# Swaps in a minibinder against a Bosea phage regulatory CII family protein

The target was a phage regulatory CII family protein from Bosea.

Target sequence: MDFSSLDTAEPGFLLLKRASRLLIKAAGGLQAAGEITGRSHEQMRRYGDPVSPESLPVHLAMRLEAECGQPYVTRALAEASGHALRPMQGRGSDGGLPLAFAEATMAGAEFHREVALAKADGVITPNEENAIARAGAKAQAAIGTVLAVVAGAAPPVPPPASPDATPAQDGQVSRPVLRSVGEAGR

Starting binder: SIEELKDRLADLALDYADEKDDEIYNSAMFLIDEILRLAKKTGDEDAYEYAKALRKKLKKIKKDNQ

Backbone model:
Amino acid sequence: MDFSSLDTAEPGFLLLKRASRLLIKAAGGLQAAGEITGRSHEQMRRYGDPVSPESLPVHLAMRLEAECGQPYVTRALAEASGHALRPMQGRGSDGGLPLAFAEATMAGAEFHREVALAKADGVITPNEENAIARAGAKAQAAIGTVLAVVAGAAPPVPPPASPDATPAQDGQVSRPVLRSVGEAGR
Amino acid sequence: SIEELKDRLADLALDYADEKDDEIYNSAMFLIDEILRLAKKTGDEDAYEYAKALRKKLKKIKKDNQ
């Protein structure tokens, strides 16, 4: 297998290309991204082109992410290595610490309650194990929010896929628009 | 324009690499056929080779997922 084939066909490479393409779009498109990075419109196009072997250099990705406020490439790299991002930048209001502390206290208490209920009958059932796991994950997240507020980071913004994701999704221009039965019959 | 079709194809191909949804694959393959036809009609060799390259990549991804 030649190196150019490995570089461009590898699944991780294509996912990085997708992240680069989304980042360039979020920065305002090819021309705006080119102005931010000092690269030509054509060079920016190649960075997001699945056929091109050229990758967006990491330092340019950093500039674009800082400009648009979305860590598209950084997230893709983290996910490729089996990790998830959470925000550490920015500061929550001072009013965020009392709320974050209260939520961590409640989630911790809920976790302890689930463990206590499971112990009460002497056998941890699969349902009780799942309840403990869910409460534990919630407590860990709440503690993470407290730590982020203490470090000066803003509390996490709810993801677009929670209750108000429709306008931020591709719902009006759906990918299926090209997959009608008539189109597939060619 | 053929440049707009190439741009849509790039989006579909990258989305397929991520989601591996057969409907995206079918849409991408339909668009490839359209680009090949227009590129041949207008003599646009670069667009022709572009669509062929993505057809090869998409077929490999689909085969690897089976």

All structures and effects described here were predicted by a model rather than measured, so real binding may differ.

## p.Leu12Val + p.Ser27Asp

With p.Leu12Val + p.Ser27Asp, predicted binding was essentially unchanged, so the starting binder remained the parent sequence. Binder position 12 had no stable target contact with either side chain. Ser27 had rested against target Leu178, whereas Asp27 found no lasting partner and the pose shifted, suggesting that this contact mattered little.

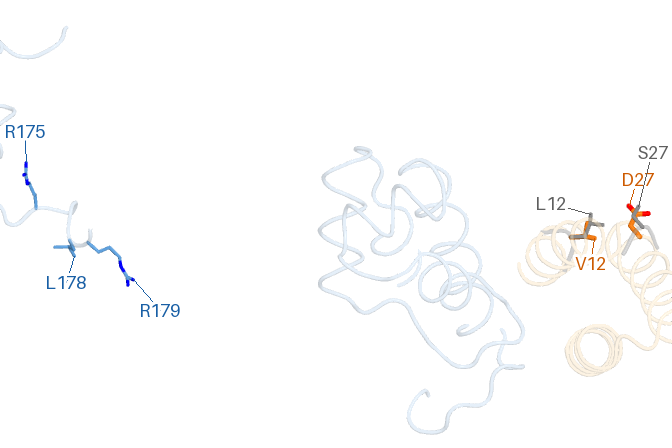
p.Ser27Asp and p.Leu12Val with target Arg175, Leu178 and Arg179, showing old side chains in gray, new ones in orange and target residues in blue. In every panel, a dashed line is a polar contact in that particular model; the text counts only contacts that most of the models share.

## p.Leu12Pro + p.Leu54Tyr

Predicted binding for p.Leu12Pro + p.Leu54Tyr was far weaker than for the parent sequence. Binder Leu54 had sat against target Pro50 and Val51, but the variant could not be placed reliably. Proline may have disrupted helix 1, or tyrosine may have crowded that nonpolar patch.

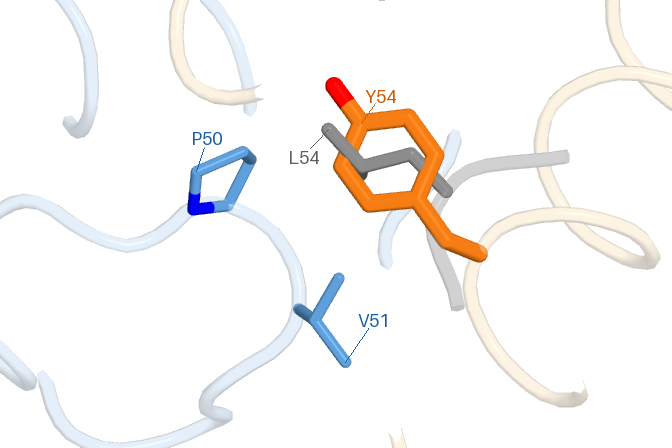
p.Leu54Tyr beside target Pro50 and Val51.

## p.Leu14Val + p.Ser27Glu

Here p.Leu14Val + p.Ser27Glu sharply lowered modelled binding, leaving no trustworthy pose. From helix 1, binder Leu14 had reached target Leu14, Lys17, Arg18, Arg21 and Pro50. Valine is shorter and less suited to helices, so it plausibly underfilled this site, although the new charge at binder position 27 could have contributed.

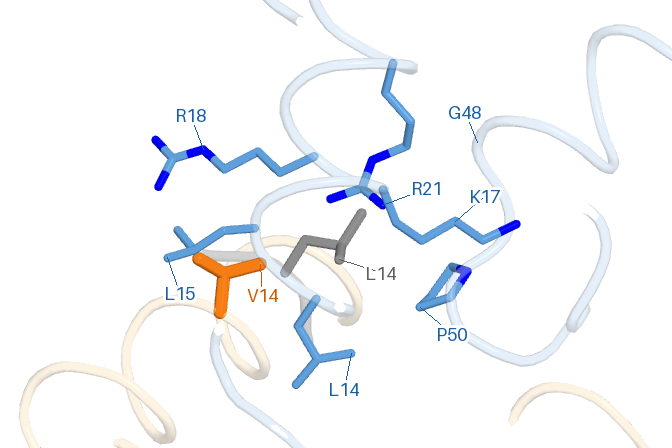
p.Leu14Val among target Leu14, Lys17, Arg18, Arg21 and Pro50.

## p.Ala53Tyr + p.Leu54Phe

The computed verdict on p.Ala53Tyr + p.Leu54Phe was strongly destabilizing for binding. In helix 3, binder position 53 traded target Val51 for Phe3 and Leu6, while Phe54 stayed on Pro50 and Val51. The binder moved, its Glu19 gaining a salt bridge to target Arg18 and its Tyr50 losing packing against Asp49. The added rings may have been too bulky for the original fit.

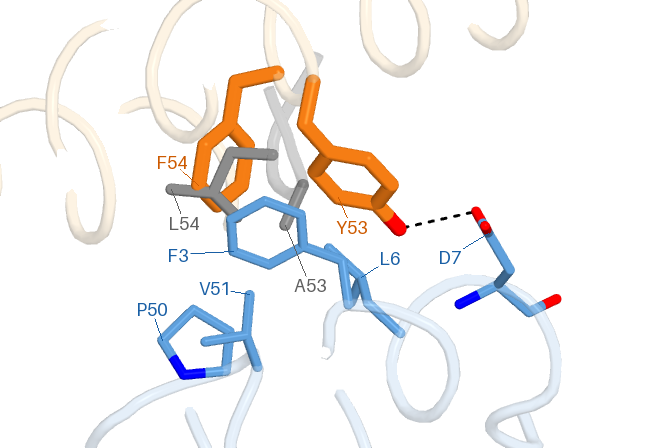
p.Ala53Tyr + p.Leu54Phe with target Phe3, Leu6, Pro50 and Val51.

## p.Phe30Tyr + p.Tyr50Phe

In the presence of p.Phe30Tyr + p.Tyr50Phe, predicted binding was greatly diminished. Without its hydroxyl, binder residue 50 kept target Val51 but lost its hydrogen bond and packing with Asp49. Binder Leu14 also let go of target Arg21. Position 30 had no stable contact either way, making the missing hydrogen bond the likelier, though unproven, cause.

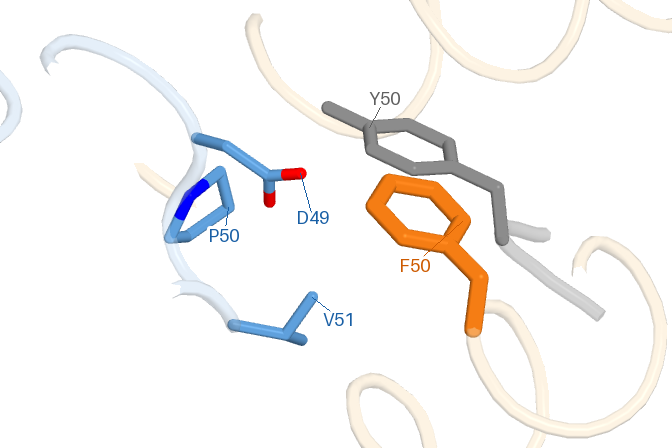
p.Tyr50Phe beside target Asp49, Pro50 and Val51.

## p.Leu14Tyr + p.Phe30Leu

The model estimated that p.Leu14Tyr + p.Phe30Leu weakened binding severely, and it gave no dependable pose. Tyrosine may have been too large for the site that binder Leu14 filled. Replacing Phe30, which had no steady target partner, could also have disturbed the binder's own packing.

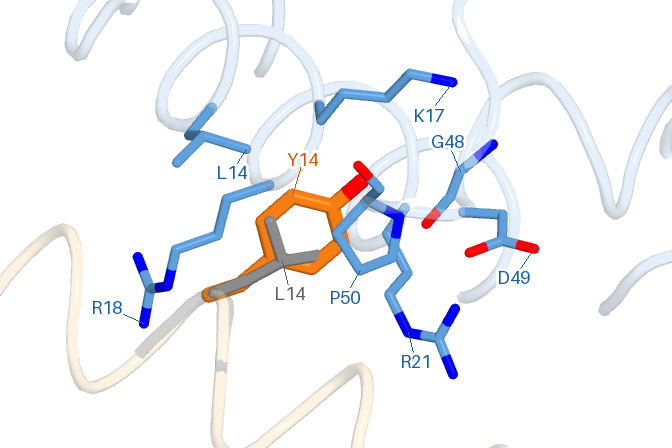
p.Leu14Tyr overlaid on the parent pose, with target Leu14, Lys17, Arg18, Arg21 and Pro50.

## p.Asp15Phe + p.Ser27Glu

The pair p.Asp15Phe + p.Ser27Glu gave a worse predicted binder. Binder Asp15 had formed salt bridges with target Arg18 and Arg175, whereas Phe15 simply lay against them and Pro176. Binder Glu27 hydrogen-bonded to the backbone of target Arg179, and binder Arg8, Asp11 and Asp21 gained contacts along the same stretch. These additions apparently could not make up for the lost charge pairing.

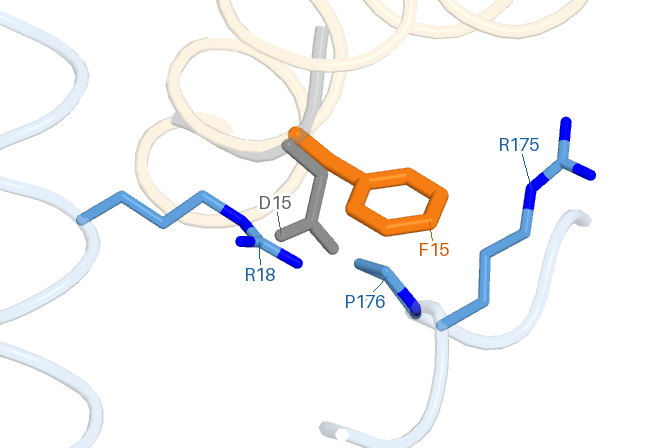
p.Asp15Phe with target Arg18, Arg175 and Pro176.

## p.Glu19Gln + p.Tyr50Trp

Computed binding for p.Glu19Gln + p.Tyr50Trp was stronger than for the parent sequence, and both swaps were carried forward. Binder Gln19 gave up the salt bridge to target Arg175 and only grazed Arg18 and Arg134. Trp50 preserved the hydrogen bond to target Asp49 and the packing against Asp49 and Val51. A broader ring that still donates a hydrogen bond may explain the gain, though neither swap was tested alone.

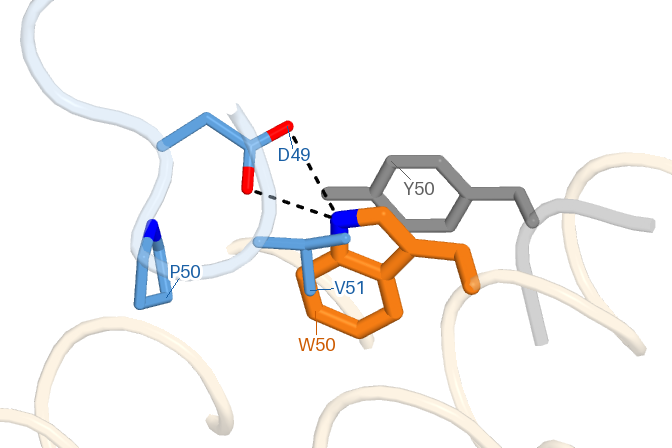
p.Tyr50Trp beside target Asp49, Pro50 and Val51.

## p.Leu14Ile + p.Lys57Tyr

Here p.Leu14Ile + p.Lys57Tyr cut predicted binding drastically, and no reliable pose emerged. Binder Lys57 had hydrogen-bonded to target Thr8 and lain across Pro50 and Val51, a role that a rigid ring might struggle to fill. Isoleucine branches closer to the backbone than leucine and may also have fitted binder position 14 poorly.

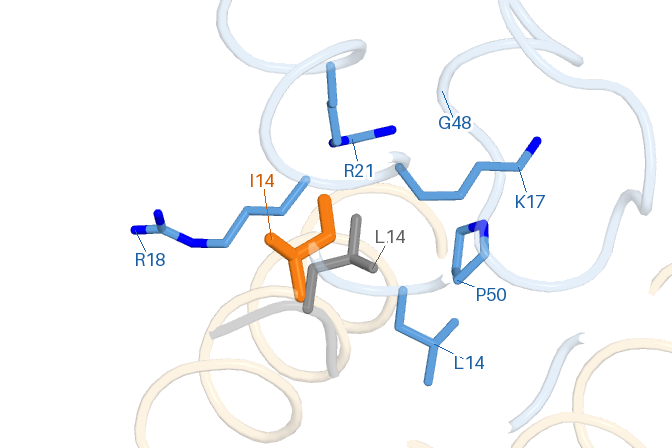
p.Leu14Ile overlaid on the parent pose, with target Leu14, Lys17, Arg18, Arg21 and Pro50.

## p.Leu54Val + p.Asn65Gln

The prediction classed p.Leu54Val + p.Asn65Gln as destabilizing for binding. Binder Val54 only skimmed target Pro50 and Val51, where leucine had nestled against both. Position 65 had no lasting contact before or after, so valine's shorter reach seemed the likelier cause.

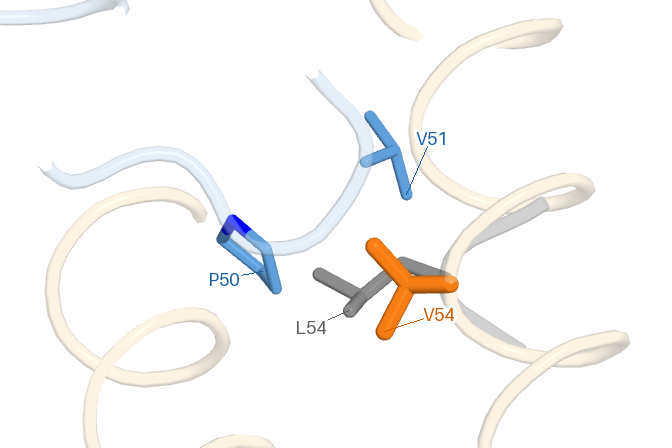
p.Leu54Val beside target Pro50 and Val51.

## p.Asp11Leu + p.Ile61Leu

With p.Asp11Leu + p.Ile61Leu present, modelled binding was diminished. Binder Asp11 had made salt bridges with target Arg21 and Lys25, while uncharged Leu11 merely brushed Arg21. Binder residue 61 moved from target Leu14 to Pro11. Losing the acid beside these basic residues probably hurt, though the repacking may have mattered too.

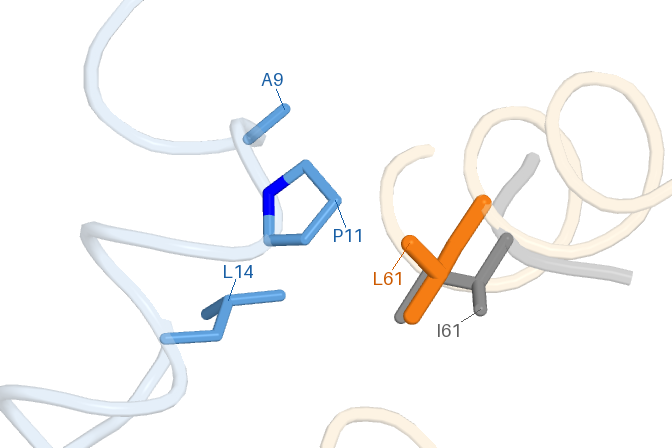
p.Ile61Leu with target Ala9, Pro11 and Leu14.

## p.Lys57Arg + p.Lys60Arg

By the model's estimate, p.Lys57Arg + p.Lys60Arg reduced binding. Binder residue 57 switched its hydrogen bonds from target Thr8 to the backbone of Pro50 and Val51. Residue 60 lost its faint contact with target Asp7 and Ala9, and binder Ile61 left target Leu14. Since charge was conserved, side-chain shape was presumably responsible.

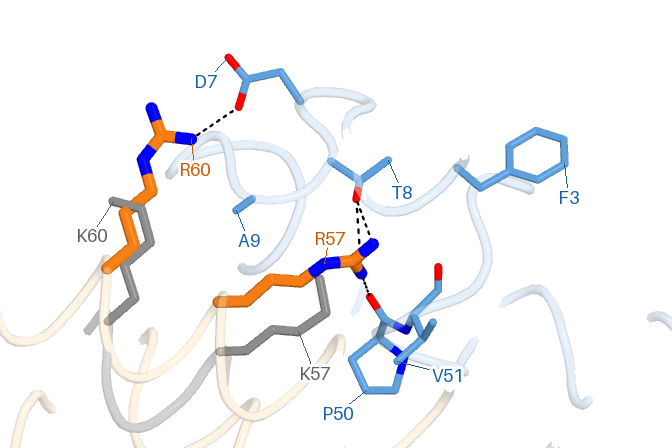
p.Lys57Arg + p.Lys60Arg with target Asp7, Thr8, Ala9, Pro50 and Val51.

## p.Asp11Trp + p.Leu54Thr

Together, p.Asp11Trp + p.Leu54Thr made a much worse predicted binder, with an uncertain pose. Tryptophan removed the charge facing target Arg21 and Lys25, and threonine put a short, polar group where leucine had covered target Pro50 and Val51. Either mismatch could have caused the drop.

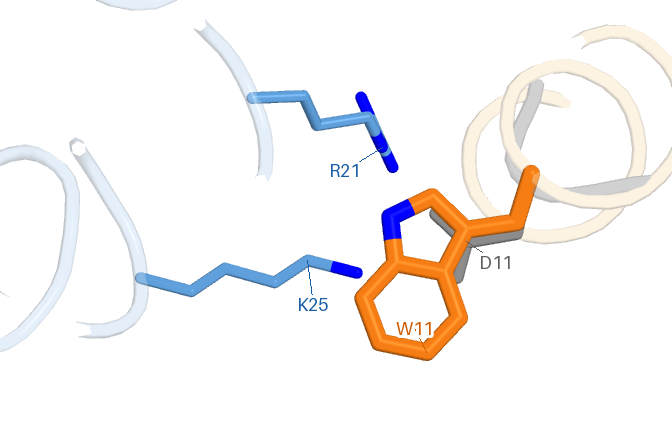
p.Asp11Trp overlaid on the parent pose, with target Arg21 and Lys25.

## p.Ala17Pro + p.Trp50His

Expected binding for p.Ala17Pro + p.Trp50His fell far below that of the parent sequence, and the binder's placement was unresolved. Proline probably distorted helix 1 where Ala17 had met target Leu14. Histidine also offered less surface than tryptophan for target Asp49 and Val51.

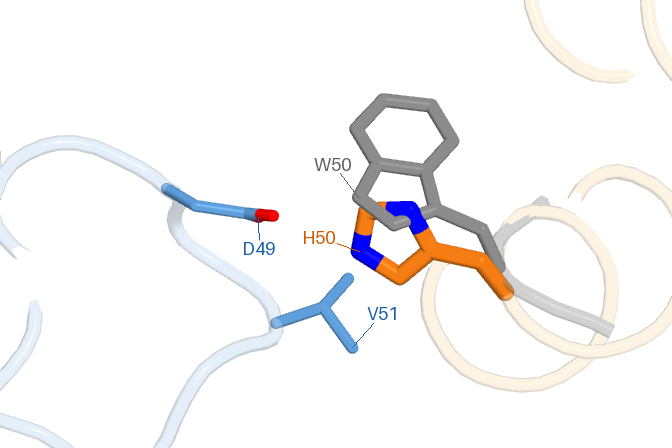
p.Trp50His overlaid on the parent pose, with target Asp49 and Val51.

## p.Ala17Val + p.Asp18Ala

Here p.Ala17Val + p.Asp18Ala raised predicted binding, and both swaps joined the parent sequence. Binder Val17 reached target Pro11 and Leu15 as well as Leu14. Ala18 still touched target Arg18 but lost the salt bridge and the Leu15 contact. The pose shifted, separating binder Leu14 from target Arg21 and binder Ile61 from target Leu14. Wider nonpolar coverage by valine may have outweighed those losses, but the gain belonged to the pair.

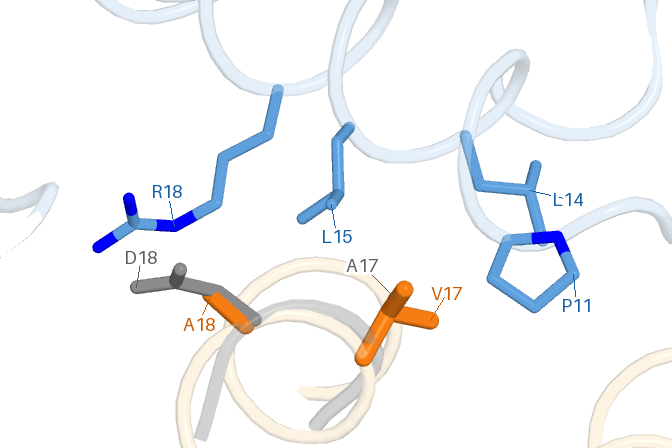
p.Ala17Val + p.Asp18Ala with target Pro11, Leu14, Leu15 and Arg18, the old binder overlaid on the new pose.

## p.Trp50Arg + p.Lys60Asp

The modelled verdict on p.Trp50Arg + p.Lys60Asp was heavily destabilizing for binding. Binder Arg50 formed a salt bridge with target Asp49 and still touched Val51, but the binder shifted and its Ala53 came off Val51. Asp60 lost the salt bridge that Lys60 had made with target Asp7. The new ion pair apparently could not replace both that bridge and the aromatic ring.

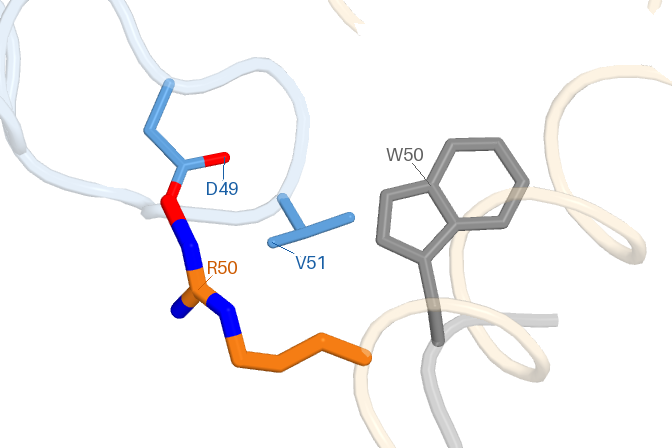
p.Trp50Arg beside target Asp49 and Val51.

## p.Ala10Ile + p.Ala53Thr

With p.Ala10Ile + p.Ala53Thr, predicted binding appeared about the same, and the parent sequence was kept. Binder Ile10 added target Arg21 to its Pro50 contact, and Thr53 stayed on Val51. In the shifted pose, binder Ile61 regained target Leu14, but binder Lys6 approached the similarly charged target Arg45. Gains and costs may have cancelled.

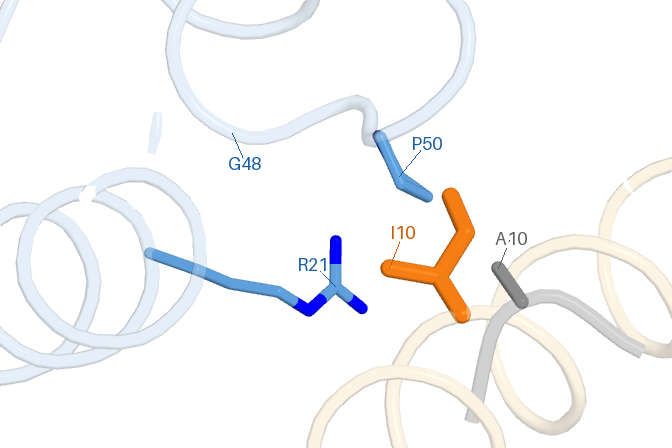
p.Ala10Ile with target Arg21, Gly48 and Pro50.

## p.Leu12Lys + p.Leu31Ile

The model estimated that p.Leu12Lys + p.Leu31Ile left binding roughly unchanged, and neither swap was kept. Neither binder position engaged the target consistently before or after, which fitted the neutral result.

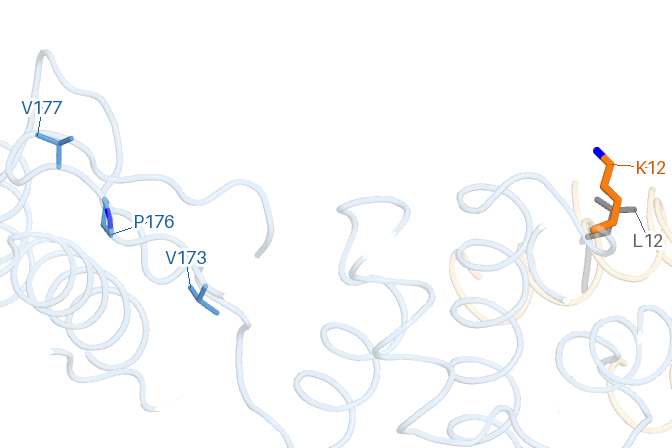
p.Leu12Lys with target Val173, Pro176 and Val177.

## What the predictions favored

The best design carried p.Ala17Val + p.Asp18Ala + p.Glu19Gln + p.Tyr50Trp. It was predicted to bind far better than the starting binder, with a confidently modelled interface.

Final sequence: SIEELKDRLADLALDYVAQKDDEIYNSAMFLIDEILRLAKKTGDEDAYEWAKALRKKLKKIKKDNQ

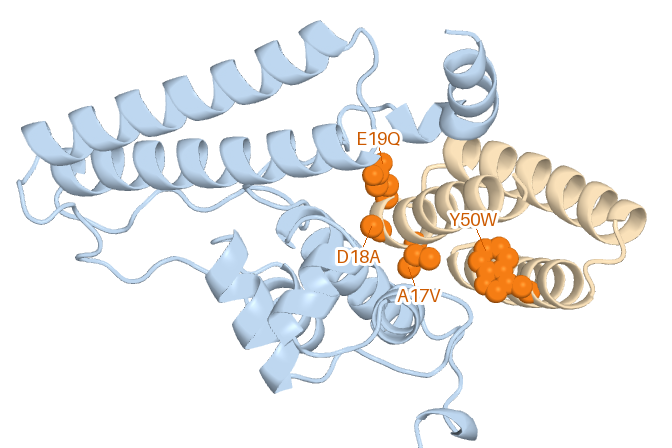
The final complex, with the target pale blue, the binder pale orange and side chains that differ from the start as orange spheres.

On binder helix 1, the predictions favored acids facing the target's basic helix: Asp7 with Arg21, Asp11 with Arg21 and Lys25, and Asp15 with Arg18. Nonpolar residues sat alongside them, with leucine at 14, alanine at 10 against target Pro50, and valine at 17 covering target Pro11, Leu14 and Leu15. The acids at binder positions 18 and 19 were dispensable.

On helix 3, they favored a large, hydrogen-bond-donating aromatic at 50 for target Asp49, a small residue at 53 and leucine at 54 for the target's Pro50–Val51 loop, and lysine at 60 for target Asp7.

Predicted binding fell whenever a variant replaced binder Leu14, Leu54, Lys57 or Lys60, removed the acid at 11 or 15, or put proline in helix 1. Because the swaps came in pairs, these are inferred warnings, best supported at positions 14 and 54, where several different replacements all fared poorly.